The target was serine acetyltransferase from Mailhella, with this sequence: MPDRYLPPILPCSTCGSHEQKLESCLPAGRRHALWRVVCPCGCALTQWAVSEGAAIRLWNRFLGENPEQ

The starting minibinder had this sequence: SRRMRRLRRKLKRIARKYANKIEKYLKQGDEKKAAKAAMDALNEAGEAMKKDAAHSEPMELMAEDLISGIDFYLTRGQLRRLARFLRRWVAQ

Predicted structure:
Amino acid sequence: MPDRYLPPILPCSTCGSHEQKLESCLPAGRRHALWRVVCPCGCALTQWAVSEGAAIRLWNRFLGENPEQ
Amino acid sequence: SRRMRRLRRKLKRIARKYANKIEKYLKQGDEKKAAKAAMDALNEAGEAMKKDAAHSEPMELMAEDLISGIDFYLTRGQLRRLARFLRRWVAQ
Repeated sequence: MPDRYLPPILPCSTCGSHEQKLESCLPAGRRHALWRVVCPCGCALTQWAVSEGAAIRLWNRFLGENPEQ
Repeated sequence: SRRMRRLRRKLKRIARKYANKIEKYLKQGDEKKAAKAAMDALNEAGEAMKKDAAHSEPMELMAEDLISGIDFYLTRGQLRRLARFLRRWVAQ
């Protein structure tokens, strides 16, 4: 079976770490988890995304070492 | 693609249904029912993404755009703006 595509997670623009992780939560009333990328240095967007892919794209755009606009 | 067009139509049906419900409840002054309709929209669109968009990134991005917009306005309590967002999404 084909795996779901996820873009690569760029290194942290603050500390250069490559050890980012996807964090999830399931707010009350929701059927689907929210996601964000977190760095060991503590960098993360305050906004949660509706999918893993969305979380990675937001991280890469705003907090990844070589952001794309 | 044929699958992309089917998903777009399904997402438009969801957006239209809940824009109608949210606007109705807001006109009635029933913000609690409007917020529940918004949560139902979020959950239904999320199911469509999981079921029908897992096949390709472009389909996932389209569904994410709708779901992210619903999430954004719902978490900020901006239900009138959410209804306008849903109407715009239907029109595109």

Every structure and every effect on binding described here came from computational prediction, not from a laboratory experiment.

## Variant 1: N43Y and I67V

With N43Y and I67V, predicted binding deteriorated relative to the starting design, our baseline. In the binder's second helix, N43 had hydrogen-bonded to the backbone of target G29 and R31, while I67, in the third helix, had rested against target V50. The variant could not be placed reliably on the target, so its contacts were unknown, and both replacements were dropped.

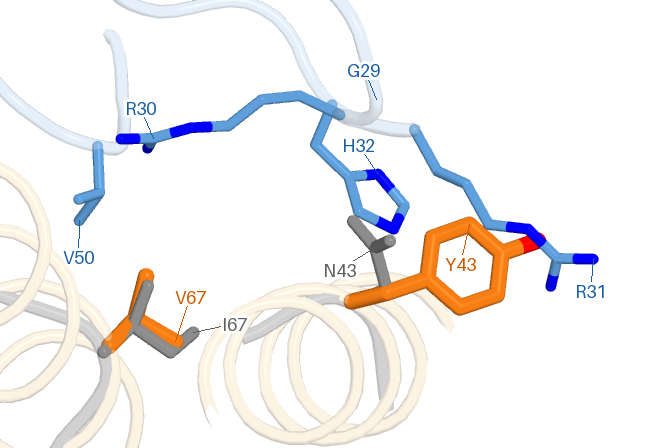
N43Y and I67V overlaid on the baseline pose near target G29 to H32 and V50, with old side chains gray, new ones orange and target residues blue. Each close-up shows one of several predicted models, with close polar atoms joined by dashes; some don't hold up in repeat predictions, and the text doesn't count them.

## Variant 2: G46L and K50Q

For the G46L and K50Q variant, the predicted affinity declined. Both positions had faced target H32, which G46 grazed and K50 leaned against. Added bulk or lost charge may have hurt, but no dependable complex emerged to tell us which. The baseline stayed.

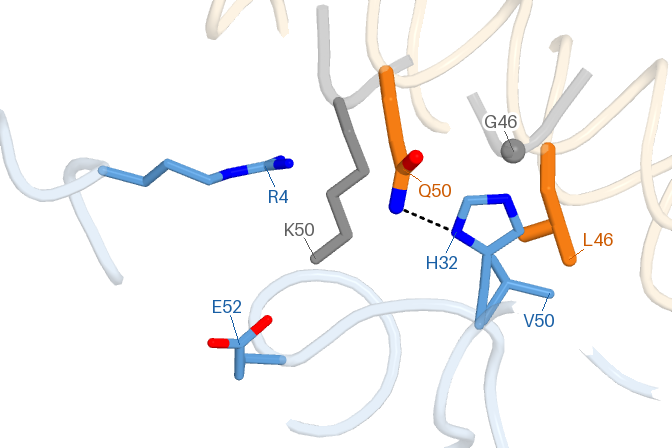
G46L and K50Q beside target R4, H32, V50 and E52.

## Variant 3: G46Y and D71L

In the modelled complex, G46Y with D71L was an affinity-reducing change. Binder D71 had formed a salt bridge with target R30, which leucine cannot do, and tyrosine put a large ring where glycine had skimmed target H32. The new arrangement was uncertain, and neither replacement was kept.

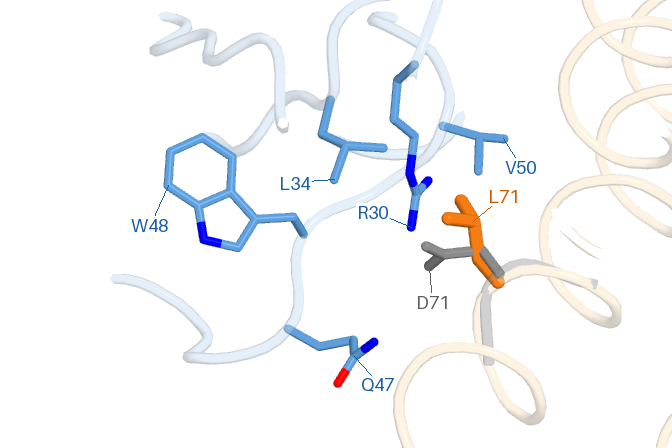
D71L overlaid on the baseline pose near target R30, L34 and V50.

## Variant 4: M39A and G46E

With M39A and G46E, computed binding fell below the baseline, which remained in place. Binder M39 had lain against target G29 and R30, and alanine probably offered too little surface there. Glutamate also added size and charge near target H32, however, and no trustworthy structure separated the effects.

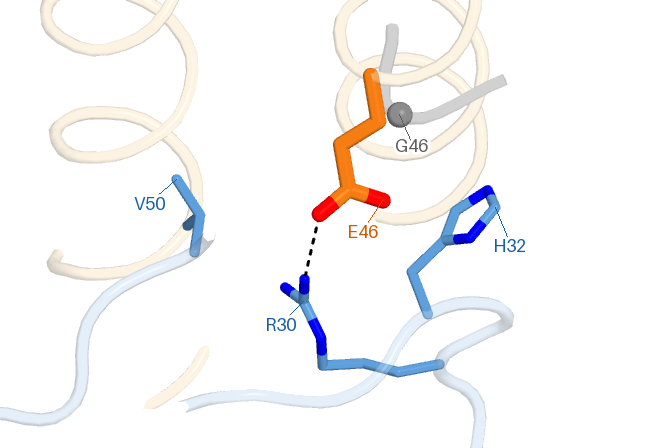
G46E with target R30, H32 and V50.

## Variant 5: E47H and E57M

For the E47H and E57M variant, the expected affinity dropped. Binder E47 had hydrogen-bonded to target H32, while binder E57 had touched target Y5 and paired with target R57. Removing two acids from an arginine-rich site was plausibly costly, though the resulting contacts were unresolved. The pair was set aside.

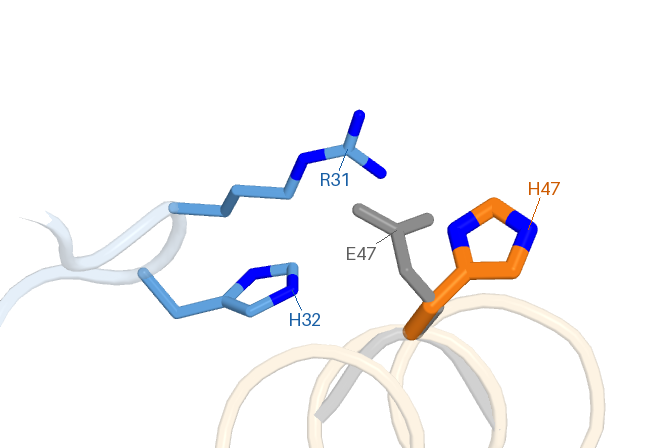
E47H superimposed on the baseline pose beside target R31 and H32.

## Variant 6: R76A

R76A was predicted to be an affinity-reducing replacement and was not retained. Binder R76, in the third helix, had made no consistent contact with the target, and the variant had no well-defined placement. The contacts did not explain this result.

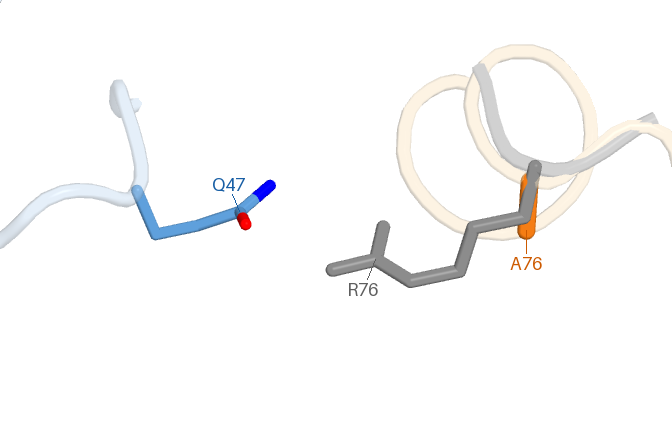
R76A overlaid on the baseline pose, with target Q47.

## Variant 7: E60Q and D71V

With E60Q and D71V, modelled binding weakened relative to the baseline. Each replacement removed a salt-bridging acid from the third helix: E60 had paired with target R4, and D71 with target R30. The binding geometry became uncertain, and the pair was discarded without either being singled out.

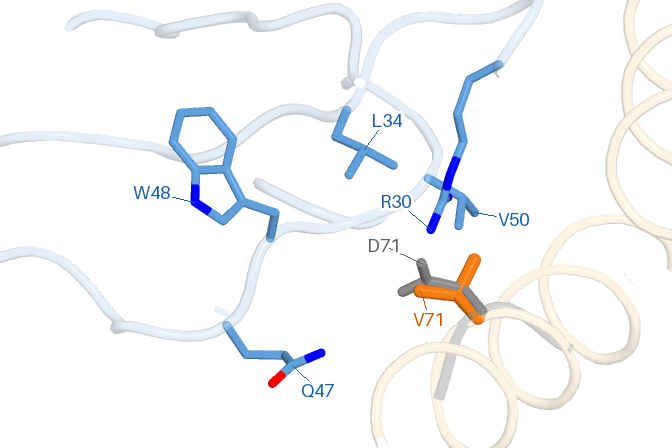
D71V placed on the baseline pose near target R30, L34 and V50.

## Variant 8: E57D

For the E57D variant, the computed affinity declined, so glutamate stayed. Aspartate kept the charge but was one methylene shorter. Although no reliable complex showed it, the binder may have needed that length to reach target Y5 and R57.

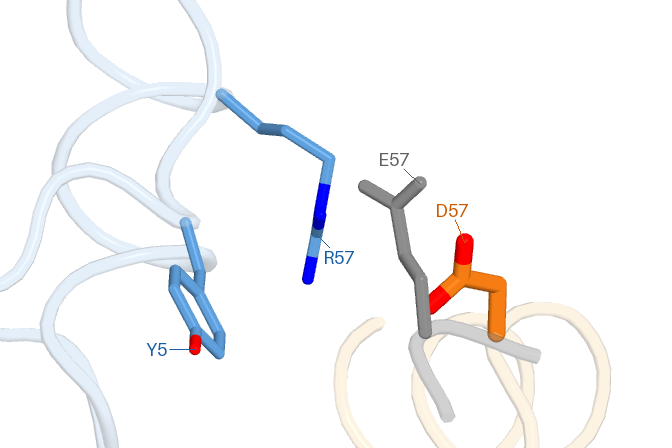
E57D with target Y5 and R57.

## Variant 9: N43Y

On its own, N43Y was an affinity-reducing change in the prediction, and it was rejected. It therefore needed no help from I67V to do harm. The placement was again doubtful, but a bulky phenol probably could not reproduce the small amide's hydrogen bonds to the backbone of target G29 and R31.

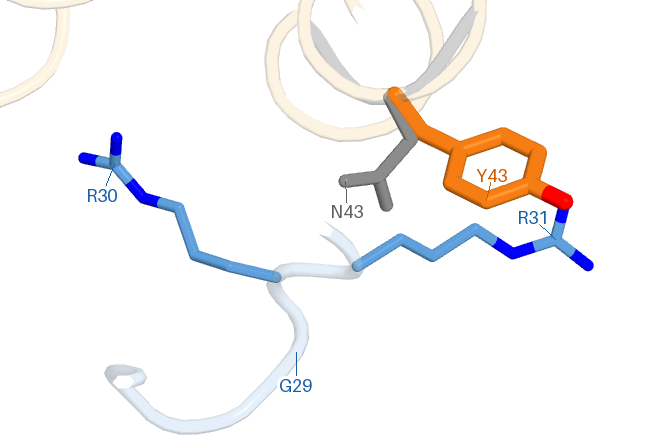
N43Y overlaid on the baseline pose at target G29, R30 and R31.

## Variant 10: D71Y

With D71Y, predicted binding deteriorated against the baseline, and aspartate was retained. No credible bound structure emerged, but this time position 71 had changed alone. Leucine, valine and tyrosine all lacked the charge to pair with target R30, suggesting that hydrophobic contact with nearby target V50 was no substitute.

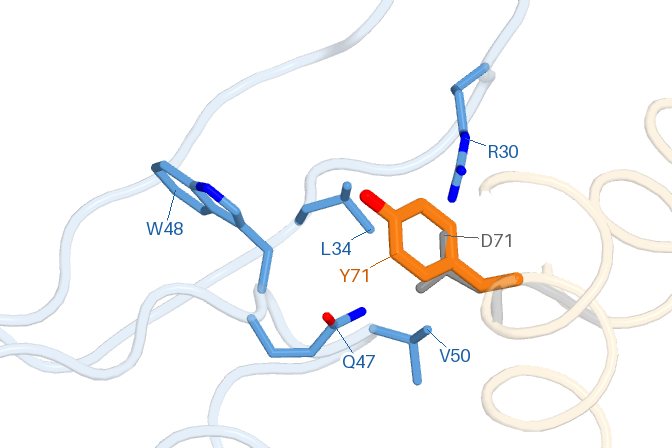
D71Y superimposed on the baseline pose near target R30, W48 and V50.

## Variant 11: N43L

For the N43L variant, the modelled affinity fell, leaving the baseline unchanged. Leucine is close to asparagine in size, but its side chain cannot hydrogen-bond to the target backbone. Its contacts could not be established, yet the result pointed to a need for polarity as well as fit.

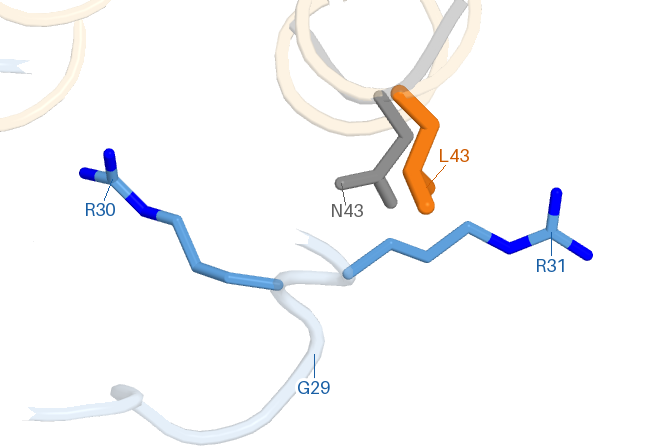
N43L placed on the baseline pose at target G29, R30 and R31.

## Variant 12: E47D

For the binder in complex with the target, E47D was predicted to be a strongly affinity-enhancing change. Like glutamate, aspartate hydrogen-bonded to target H32 through both backbone and side chain. It gave up packing against that histidine and gained a salt bridge with target R31, while binder E64 lost its contact with target A54.

The shorter acid apparently suited this loop better, although the same shortening had hurt at binder position 57. This variant became the baseline.

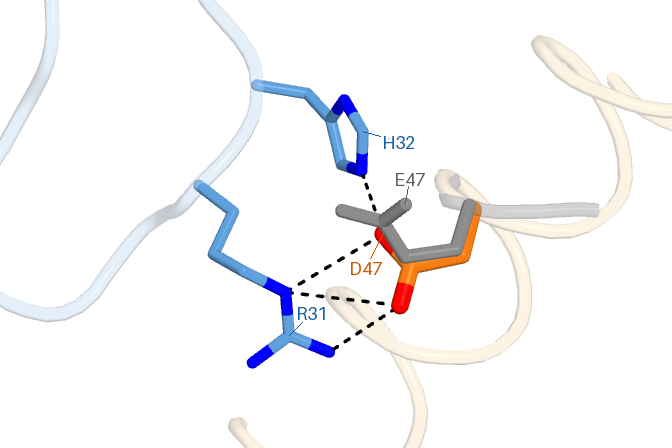
E47D beside target R31 and H32.

## Variant 13: R9K and E60Q

With R9K and E60Q, computed binding improved greatly over the new baseline. Position 9, in the first helix, had no lasting target contact with either side chain. Binder E60 by now only brushed target S51, whereas Q60 hydrogen-bonded to the backbone of target Y5. Binder A54 also gained a backbone-to-backbone hydrogen bond with that tyrosine, binder E57 settled against it, and binder E64 regained contact with target A54.

Glutamine's ability to donate hydrogen bonds offered a plausible explanation, but neither replacement was tested alone. Both were carried forward.

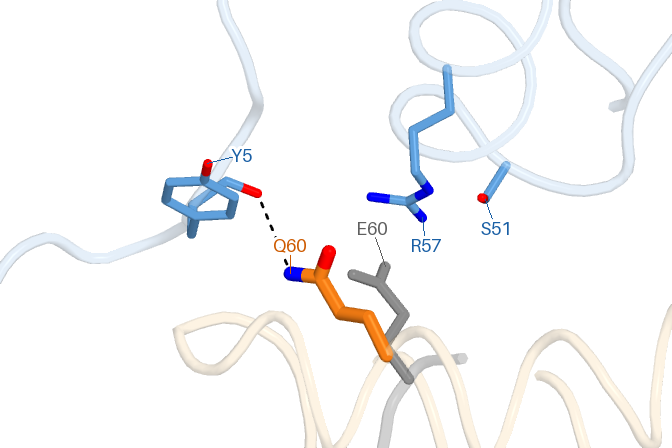
E60Q with target Y5, S51 and R57.

## Variant 14: N43E and G46E

For the N43E and G46E variant, the predicted affinity declined sharply. E43 still touched target R31 but lost asparagine's hydrogen bonds to the target loop. E46 gained packing against target H32, while binder D47 lost its backbone bond to that residue and binder M39 lost contact with target G29. The two long acids seemed to unsettle a closely fitted patch, and neither was adopted.

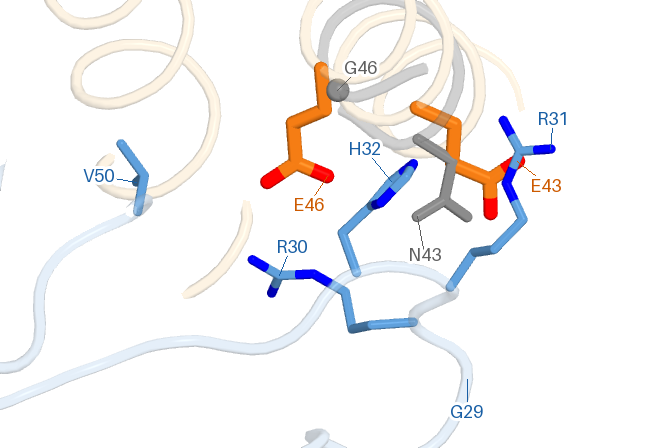
N43E and G46E near target G29 to H32 and V50.

## Variant 15: M49E and I67L

In the modelled complex, M49E with I67L was an affinity-enhancing change. M49, in the second helix, had scarcely reached target V50 and S51, whereas E49 formed a salt bridge with target R4. L67 sat against target V50, as isoleucine had. The new charge pair was the more visible difference, though the two contributions were not separated. Both replacements joined the baseline.

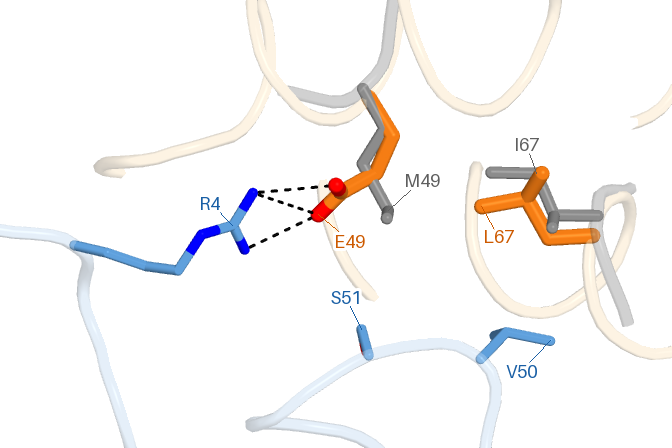
M49E and I67L with target R4, V50 and S51.

## Variant 16: K50D and S56D

With K50D and S56D, expected binding remained about level with the baseline. Binder K50 had paired with target E52 while lying near the like charge of target R4, and D50 paired with R4 instead. In the binder loop, D56 grazed target Y5, where serine had made no persistent contact. Hydrogen bonds from binder N43 to target H32 and from binder E57 to target Y5 disappeared. Gains and losses may have cancelled, and the baseline was kept.

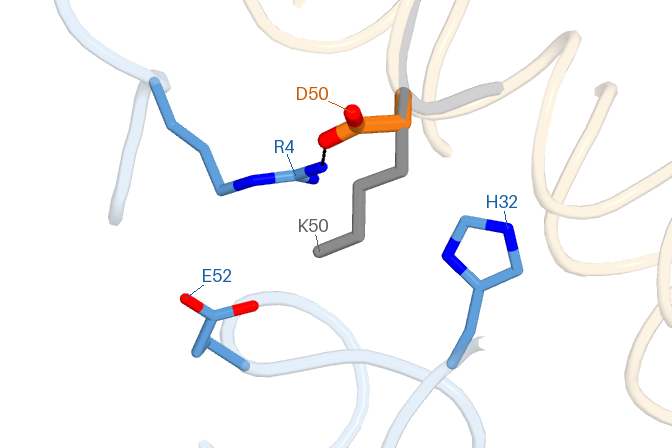
K50D among target R4, H32 and E52.

## Variant 17: L61D and E64R

For the L61D and E64R variant, the computed affinity fell steeply. D61 exchanged leucine's packing against target R57 for a salt bridge. R64, however, put a positive charge beside that same arginine and gave up glutamate's salt bridge to it, along with the hydrogen bond to target S51 and contact with target V50. Binder N43 and Q60 each lost a hydrogen bond too. One new charge pair apparently could not repay all this, and the variant was dropped.

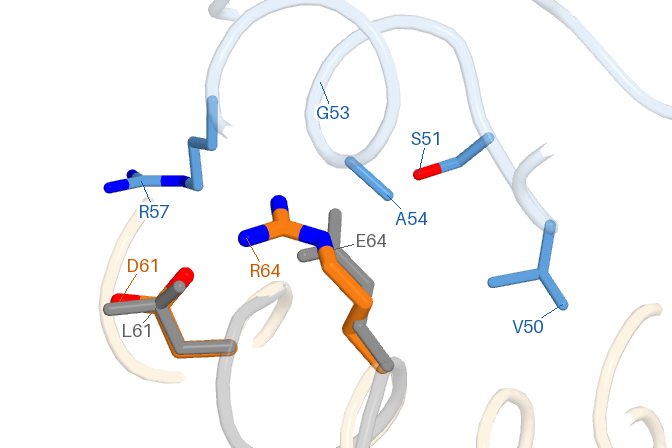
L61D and E64R near target V50, S51, A54 and R57.

## Variant 18: E49W and E57Y

E49W with E57Y was an affinity-reducing change in the predicted complex. W49 lay against target S51 instead of pairing with target R4. Y57 still touched target Y5, but without the hydrogen bond to it or the salt bridge to target R57. Elsewhere, binder K50, Q60 and E64 gained packing, while binder N43, K50 and A54 lost polar interactions. Extra packing seemed a poor exchange for matched charges and hydrogen bonds, so the baseline stood.

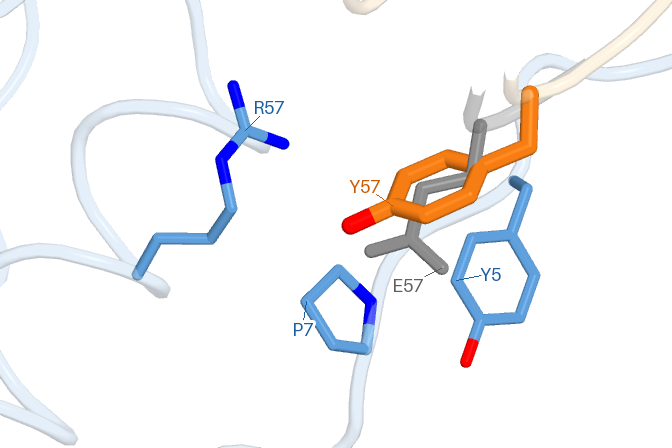
E57Y with target Y5, P7 and R57.

## The resulting design

The best design overall was variant 15, which carried R9K, E47D, M49E, E60Q and I67L. Its interface was modelled with confidence, and its predicted binding was far better than that of the start.

Its sequence was: SRRMRRLRKKLKRIARKYANKIEKYLKQGDEKKAAKAAMDALNEAGDAEKKDAAHSEPMQLMAEDLLSGIDFYLTRGQLRRLARFLRRWVAQ

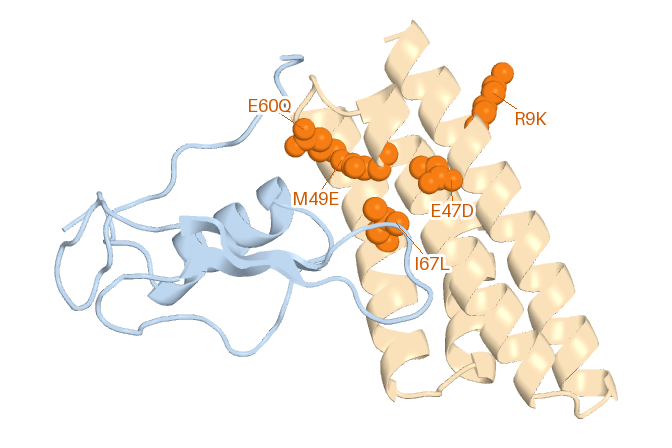
The whole final complex, with the target pale blue, the binder pale orange and side chains that differ from the start as orange spheres.

So what did this target want from a binder? The predictions favored acids facing its arginines: binder D47 at target R31, E49 at target R4, E57 and E64 at target R57, and D71 at target R30. Length mattered as well as charge, with aspartate preferred at 47 and glutamate at 57.

Where the target offered backbone, the best design answered with amides, N43 for target G29 and R31 and Q60 for target Y5. The binder's loop residues A54 and H55 added bonds to the backbone of target Y5 and D3, respectively. Hydrophobic side chains supplied the surrounding packing, with binder M39 and L42 against target R30, L61 against target R57, and L67 against target V50.

The predictions disfavored aromatic or aliphatic replacements at binder positions 43 and 71 and, for reasons unclear, alanine at 76. On the weaker evidence of paired replacements, they also favored keeping glycine at 46, avoiding a positive charge at 64, and not trading the salt bridges at 49 and 57 for aromatic bulk.